# Fitting a nanobody to a DUF1902 domain-containing protein

A proline closes the chain of the target, a DUF1902 domain-containing protein, at one edge of a site built mostly from strands. The binder is a 126-residue nanobody. Every structure and binding outcome here comes from prediction, and none from measurement.

Target sequence: MKEWEVIFADQKGEPSALLLHAEHCPSEEDAARAIRSHLFPVMDELDLNDFQDRIISPTARWLKEHSGVTITSIHEVP

Starting nanobody: EVQLVESGGGLVQAGDSLRLSCTASGRTGSSNRMAWFRQAPGKEREFVSVIARTGGRTDYADSVRGRFSISADSAKNTVYLQMNSLKPEDTAVYYCAVFEPQGEQSGPVTLYKLHWGQGTQVTVSS

Folding the sequences together gives this model.
């Protein structure tokens, strides 16, 4: 297992990082799911049907559109 | 409180080199790495390079690998970015960052607040 850092702007716009453990580099959507679970742990009722035609990073889009959270980069922790 | 001061930016020609410096002061003892990011006009801030506080291991964005080199002087709490073979697309404000662990959790620390410096402008003309 390697360590990966997801750099993101939180809902206040402040730069933050979330540490993930995975064997391969997380996708943007993997990172977005982890950020959502960490920042919004009680949020079980997300409706992603609005992205049904083009499902490219629906969680990342939701974070940006509904909370202002944006992913900046993902890199391996040396 | 952590303070970061970047220096070494400037206007250079394509193919030139520059060396950026970043000195950290204040409470940096819990940080285990320092990094460089950059932000070009109209673009989002992107990762450039990172160096581990101990052991000296490094990583780089693919766009700069082989051209940029990160190093540290732990006695001075200073990190450097040697930028060789500069291209116009390297034009950006370069930011130094440290990672501050957030809160106490029952598991390992997984969330960090990043502290940025004011940035230093690098402009590469053709």
């Amino acid at each position: 297992m390697k360590e990966w850092e997801v750099i993101f702007a939180d809902q206040k716009g402040e730069p933050s990082a979330l540490l993930l453990h995975a064997e391969h580099c997380p996708s943007e959507e993997d990172a977005a799911r982890a950020i959502r679970s960490h920042l919004f742990p009680v949020m079980d009722e997300l409706d992603l049907n609005d992205f049904q035609d083009r499902i490219i990073s629906p969680t990342a889009r939701w974070l940006k559109e509904h909370s202002g959270v944006t992913i900046t980069s993902i890199h391996e922790v040396p | 409180e952590v303070q970061l001061v970047e220096s070494g930016g400037g206007l250079v020609q394509a193919g030139d080199s520059l060396r950026l410096s970043c000195t950290a002061s204040g409470r940096t003892g819990s940080s285990n790495r320092m990094a460089w990011f950059r932000q070009a006009p109209g673009k989002e801030r992107e990762f450039v390079s990172v160096i581990a506080r101990t052991g000296g291991r490094t990583d780089y964005a693919d766009s700069v690998r082989g051209r940029f080199s990160i190093s540290a002087d732990s006695a001075k709490n200073t990190v450097y970015l040697q930028m060789n073979s500069l291209k116009p697309e390297d034009t950006a404000v370069y930011y130094c960052a440290v990672f501050e662990p957030q809160g106490e959790q029952s598991g390992p620390v997984t969330l960090y607040k990043l502290h940025w410096g004011q940035g230093t402008q690098v402009t590469v003309s053709s």

Numbering is sequential along each chain. Initially, the binder's CDR3 loop forms backbone hydrogen bonds with target Pro15, Ala17 and Leu19, while CDR2 lies beside target Pro78. Each round mutates the incumbent, the best design so far, and is compared with it.

## Round 1: Arg33Asp, Phe99Tyr, Leu111Asp, Lys113Glu

Problem: What follows from adding three acids and a tyrosine across CDR1 and CDR3?

Solution: Computed binding goes down, and the incumbent stays. Binder Arg33 normally forms a salt bridge with target Glu5, Phe99 also touches Glu5, Leu111 nestles against target Phe8, Leu18 and His38, and Lys113 is peripheral. The variant has no reliable placement, but charge repulsion and lost hydrophobic contact are plausible causes.

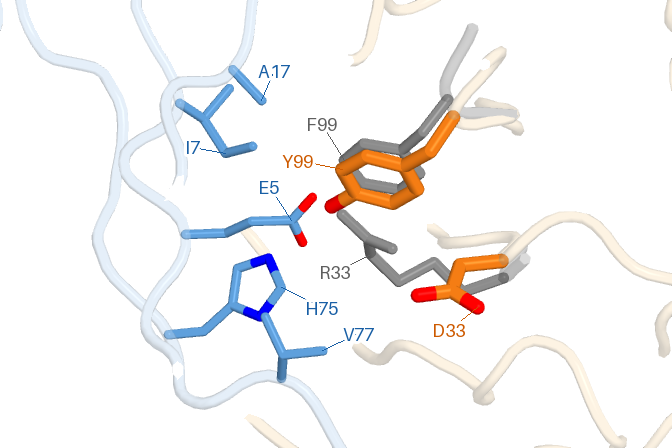
Phe99Tyr and Arg33Asp, overlaid on the earlier pose near Glu5, Ile7 and Ala17, with old side chains gray, new ones orange and target residues blue. Throughout, dashed lines are the polar contacts of just the one model drawn; the text goes by what most predictions agree on, which may be fewer bonds.

## Round 2: Ala52Lys, Arg57Ser, Thr58Ala

Problem: How does CDR2 respond when its positive charge moves and two side chains shrink?

Solution: The set is expected to reduce affinity and is dropped. In the incumbent, Arg57 rests against target Pro78, which Ala52 and Thr58 only graze. The new pose is uncertain, so no single mutation can be blamed.

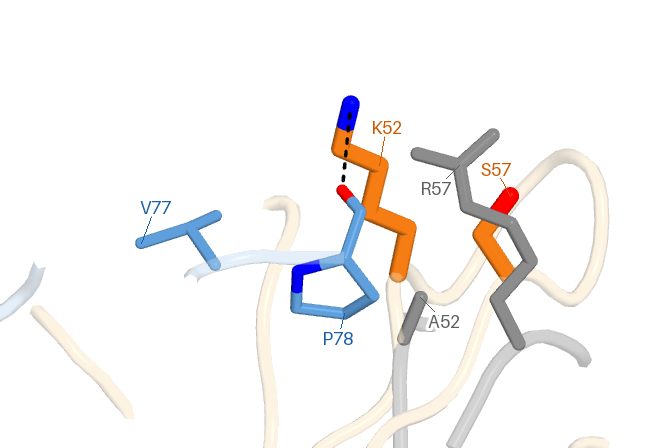
Ala52Lys and Arg57Ser beside target Val77 and Pro78.

## Round 3: Arg33Leu, Thr54Ser, Arg57Gly, Glu104Tyr

Problem: What if two arginines go, alongside changes in CDR2 and CDR3?

Solution: Predicted binding weakens, so the incumbent remains. Thr54 and Glu104 have no lasting target contacts to lose. The arginines hold target Glu5 and Pro78, and removing both may matter here, though the variant cannot be placed with confidence.

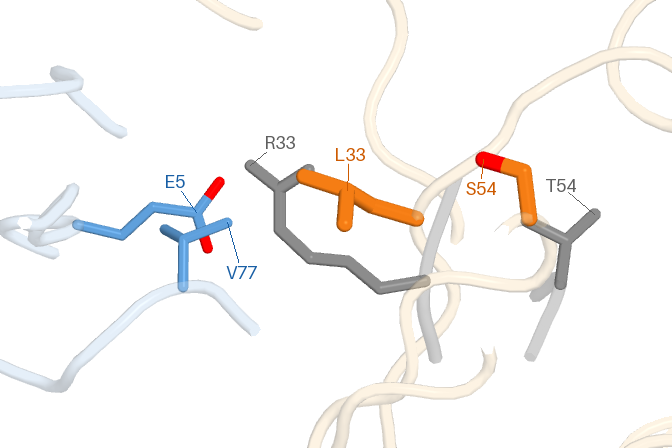
Arg33Leu and Thr54Ser with target Glu5 and Val77.

## Round 4: Arg33Tyr, Ala52Asn, Tyr112Phe

Problem: What does one mutation in each CDR do?

Solution: Computed binding falls, and the variant is discarded without a dependable pose. Phenylalanine keeps the ring that binder Tyr112 lays against target Ala17 and Leu19, and Ala52 is marginal. Losing the bridge to target Glu5 is therefore one suspect.

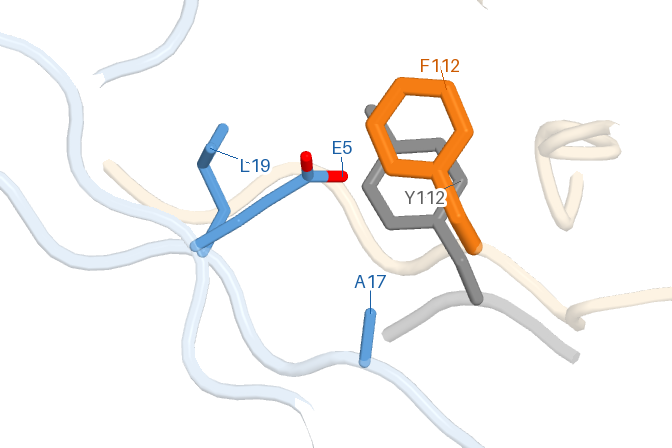
Tyr112Phe overlaid on the earlier pose, with target Glu5, Ala17 and Leu19.

## Round 5: Arg33Leu, Ala52Arg, Arg57Gly

Problem: Can one new CDR2 arginine stand in for two removed elsewhere?

Solution: These mutations are expected to reduce affinity and are not kept. The side chains that engage target Glu5 and Pro78 are gone, and the prediction is too uncertain to show whether binder Arg52 finds a partner.

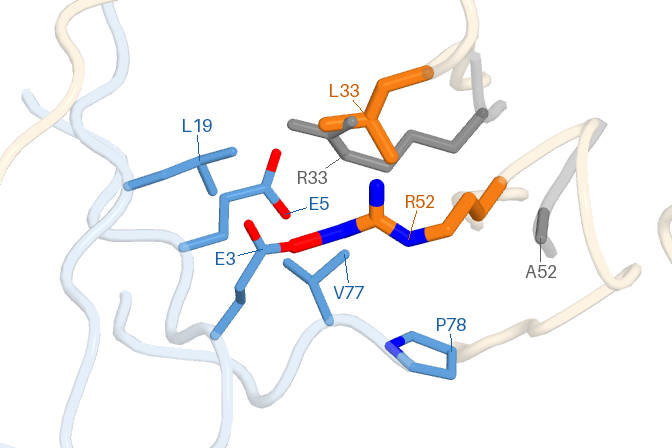
Arg33Leu and Ala52Arg near target Glu3, Glu5 and Pro78.

## Round 6: Tyr112Lys

Problem: What happens when lysine alone replaces this CDR3 ring?

Solution: Computed binding drops, so tyrosine stays. Tyr112 hydrogen-bonds to target Ala17 backbone to backbone and covers Ala17 and Leu19. No clear pose emerges, but lysine has the same backbone groups, suggesting that its flexible, charged side chain suits this nonpolar patch poorly.

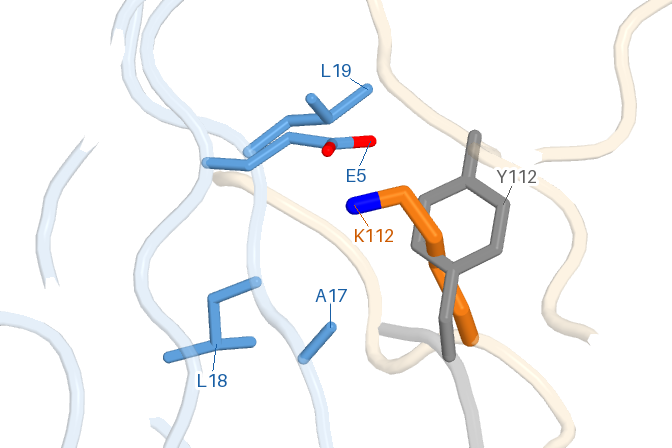
Tyr112Lys with target Ala17, Leu18 and Leu19.

## Round 7: Arg33Tyr

Problem: How does this CDR1 mutation fare by itself?

Solution: It is expected to reduce affinity and is rejected. Tyrosine cannot reproduce the salt bridge to target Glu5, which may be needed in this background. Without a trustworthy pose, poor fit of the ring is also possible.

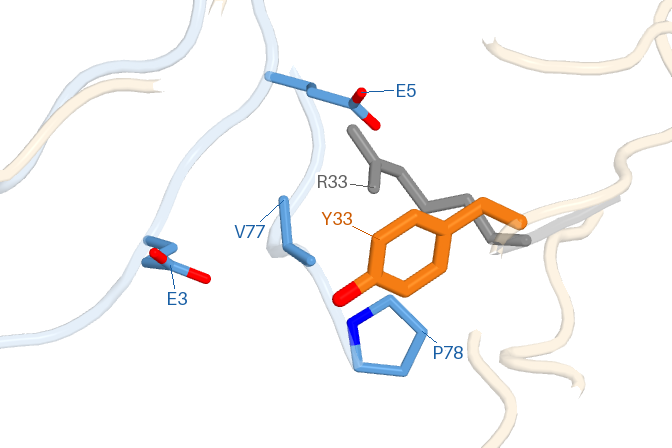
Arg33Tyr overlaid on the earlier pose, near target Glu3 and Glu5.

## Round 8: Arg33Leu, Arg57Gly, Gln102Ile, Pro108Tyr

Problem: What if removing both arginines accompanies a more hydrophobic CDR3?

Solution: Down goes computed binding, leaving the incumbent in place. Neither Gln102 nor Pro108 touches the target consistently, and the unresolved pose offers no evidence that their replacements offset the arginines' contacts with target Glu5 and Pro78.

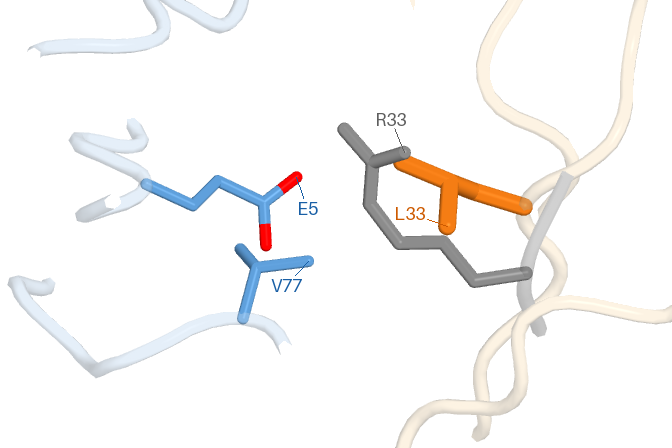
Arg33Leu with target Glu5 and Val77.

## Round 9: Arg57Asp

Problem: What does a single charge reversal in CDR2 do?

Solution: Predicted affinity declines, and arginine is retained. Binder Arg57 leans on target Pro78. Aspartate is shorter and may be repelled by nearby target Glu76 or the chain's terminal carboxylate, although no firm pose confirms this.

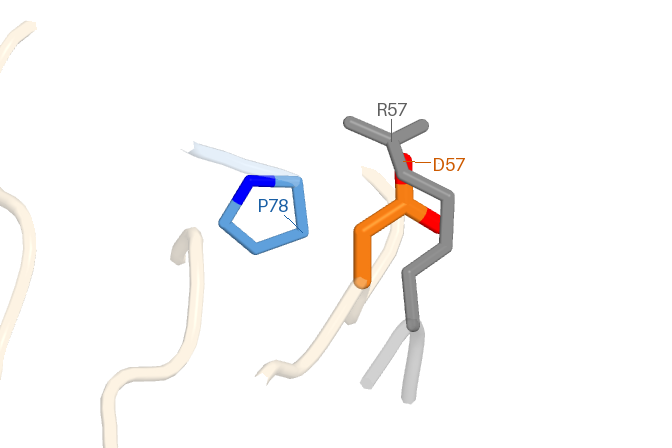
Arg57Asp beside target Pro78.

## Round 10: Thr58Ser

Problem: Does removing one methyl group from CDR2 matter?

Solution: The mutation is expected to enhance affinity, and the variant becomes the incumbent. Serine only brushes target Pro78, as threonine does, but binder Ala52 now settles against that proline. The benefit may be indirect, through a small adjustment of the loop.

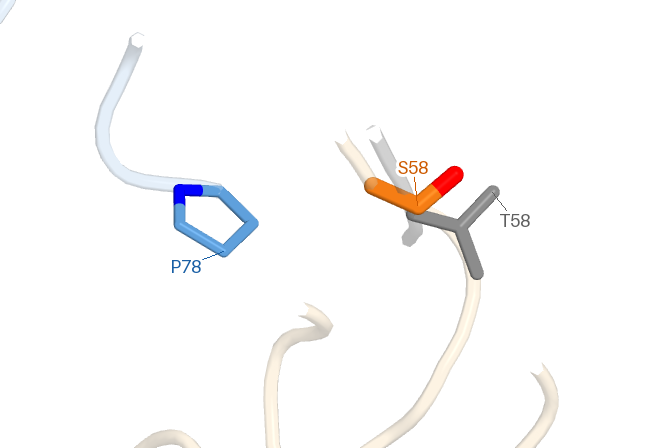
Thr58Ser beside target Pro78.

## Round 11: Ile51Phe, Asp59Lys, Tyr112Asp, Leu114Ile

Problem: How do two mutations each in CDR2 and CDR3 play out?

Solution: Computed binding goes down sharply, and none is kept. In the incumbent, Ile51 is marginal, Asp59 hydrogen-bonds to the backbone of target Glu76, and Tyr112 and Leu114 line the target stretch from Pro15 to Leu19. The new pose is unreliable, but a charge at binder position 112 is again a suspect.

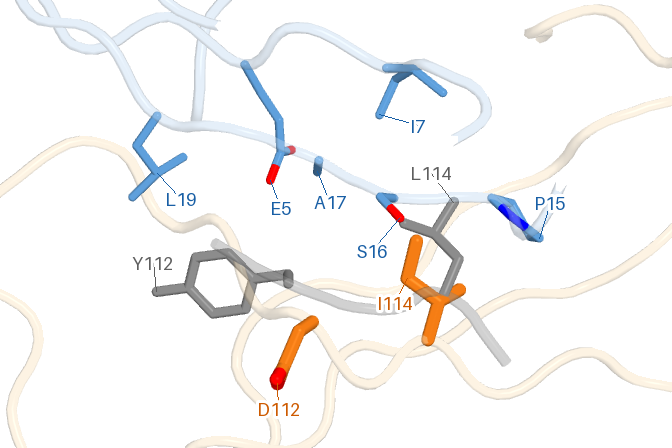
Leu114Ile and Tyr112Asp overlaid on the earlier pose, with target Pro15, Ala17 and Leu19.

## Round 12: Arg33Glu, Val50Asn, Arg57Asp

Problem: What if both arginines become acids and a CDR2 valine turns polar?

Solution: A large loss of affinity is predicted, so the incumbent stands. Its Arg33 and Arg57 form salt bridges with target Glu5 and Glu76, while Val50 contacts target His75 and Pro78. Two attractions probably become repulsions, though the variant has no convincing placement.

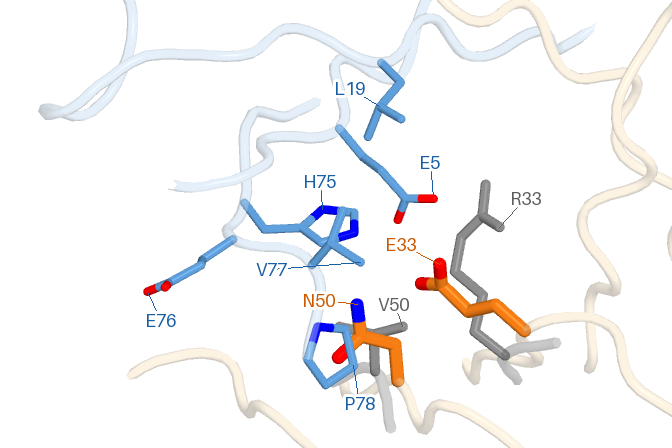
Arg33Glu and Val50Asn with target Glu5, His75 and Pro78.

## Round 13: Ala52Lys

Problem: What does this CDR2 lysine do on its own?

Solution: It is expected to reduce affinity greatly and is set aside. Binder Ala52 sits against target Pro78. In this background, lysine may lack room or crowd the positive charges of binder Arg33 and Arg57, but the pose is too doubtful to tell.

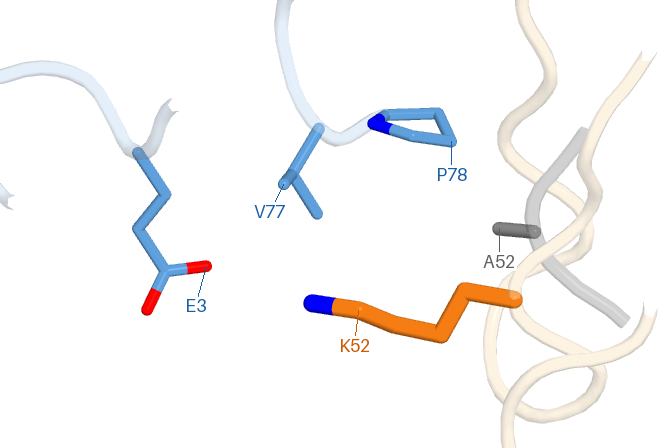
Ala52Lys with target Glu3, Val77 and Pro78.

## Round 14: Arg33Lys, Val50Ser, Leu114Lys

Problem: What comes of swapping one basic residue for another while two hydrophobic residues turn polar?

Solution: Computed binding falls steeply, and the incumbent is unchanged. Lys33 preserves the charge facing target Glu5, but Val50 and Leu114 supply nonpolar contact around target Pro78 and Pro15, respectively. Their replacement may contribute; no credible pose separates the effects.

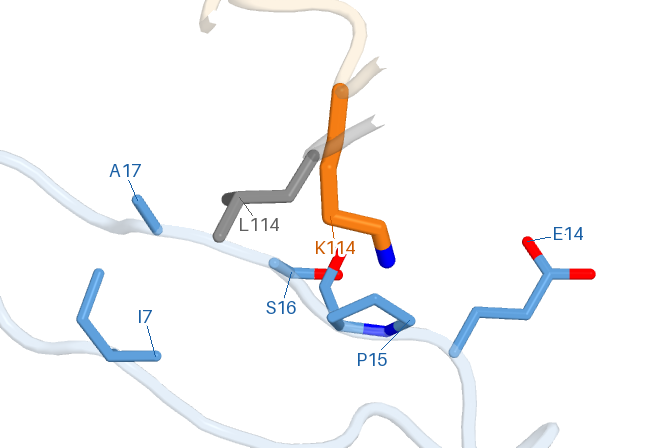
Leu114Lys overlaid on the earlier pose, with target Pro15, Ser16 and Ala17.

## Round 15: Asp59Ser, Phe99Tyr, Val109Ser

Problem: What do three new hydroxyl groups across CDR2 and CDR3 bring?

Solution: Computed binding goes up, and all three join the incumbent. Tyr99 keeps phenylalanine's contacts with target Glu5 and Ala17 and adds a hydrogen bond to Glu5. Whereas Val109 only skims target Leu19, Ser109 fits against target Leu18 and Leu20 and hydrogen-bonds to His38.

Ser59 trades aspartate's contacts with target His75 and Glu76 for one with Pro78, which binder Val50 and Ala52 release. The new hydrogen bonds plausibly help, but no mutation is isolated.

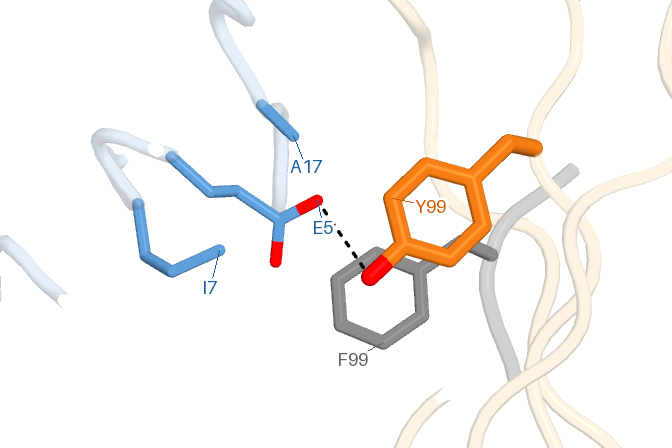
Phe99Tyr with target Glu5, Ile7 and Ala17.

## Round 16: Arg33Leu, Ala52Lys, Arg57Gly, Glu104Tyr

Problem: How do these previously tried mutations behave together on the current incumbent?

Solution: They are expected to enhance affinity and are carried forward. By now, binder Arg33 bridges to target Glu3, while Ala52 and Arg57 lack steady contacts. Lys52 takes over that bridge, rests against target Val77 and hydrogen-bonds to the backbone of Pro78. Leu33 and Gly57 hardly touch the target, and Tyr104, like the glutamate, has no stable contact.

Framework Phe37 and Arg45 gain contact with target Pro15, and Phe47 with target Ile7. Binder Leu111, Lys113 and Leu114 lose interactions with target Leu18, Glu14 and Pro15, respectively. Removing the arginines may make room for lysine, though the earlier retained mutations could also explain its different fate.

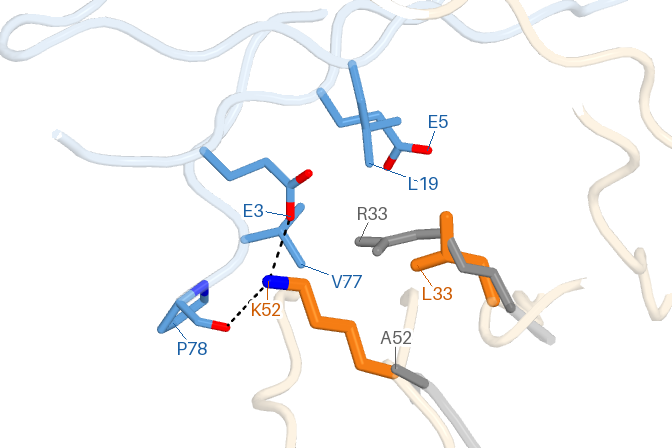
Ala52Lys and Arg33Leu with target Glu3, Leu19, Val77 and Pro78.

## The resulting design

The round 16 variant is the overall best, with a confidently modelled interface and far better predicted binding than the start. It carries Arg33Leu, Ala52Lys, Arg57Gly, Thr58Ser, Asp59Ser, Phe99Tyr, Glu104Tyr and Val109Ser.

Final nanobody: EVQLVESGGGLVQAGDSLRLSCTASGRTGSSNLMAWFRQAPGKEREFVSVIKRTGGGSSYADSVRGRFSISADSAKNTVYLQMNSLKPEDTAVYYCAVYEPQGYQSGPSTLYKLHWGQGTQVTVSS

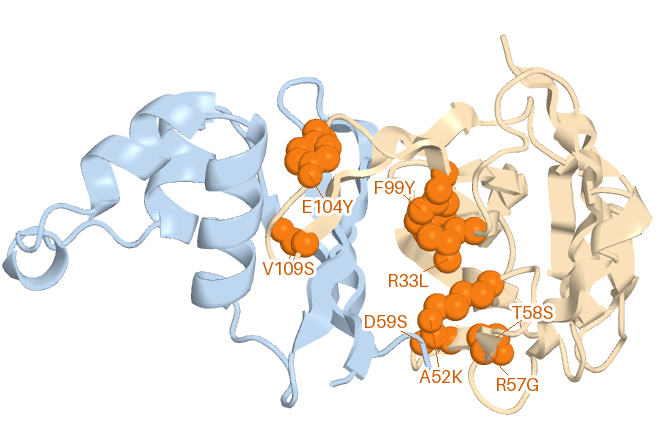
The whole final complex, with the target pale blue, the binder pale orange and side chains differing from the start as orange spheres.

## What this target wants from a binder

The predictions favor a CDR3 that pairs with the target's strand, with binder Pro108, Thr110 and Tyr112 making backbone hydrogen bonds to target His21, Leu19 and Ala17. Hydrophobic side chains accompany it: binder Leu111 against target Phe8, Tyr112 over Ala17 and Leu19, and framework Phe37, Phe47 and Trp116 around Ile7 and Pro15.

Among polar groups, they favor hydroxyls at binder positions 99 and 109, facing target Glu5 and His38, and serines at binder 58 and 59. Target Glu3 and Glu5 appear to welcome a well-placed positive charge, first from binder Arg33 and later from Lys52, which succeeds only alongside other mutations.

The predictions argue against lysine at binder 112 and aspartate at 57. With less certainty, because these changes come in groups, they also disfavor acids at binder 33, 111 and 112 and polar replacements for Val50 and Leu114.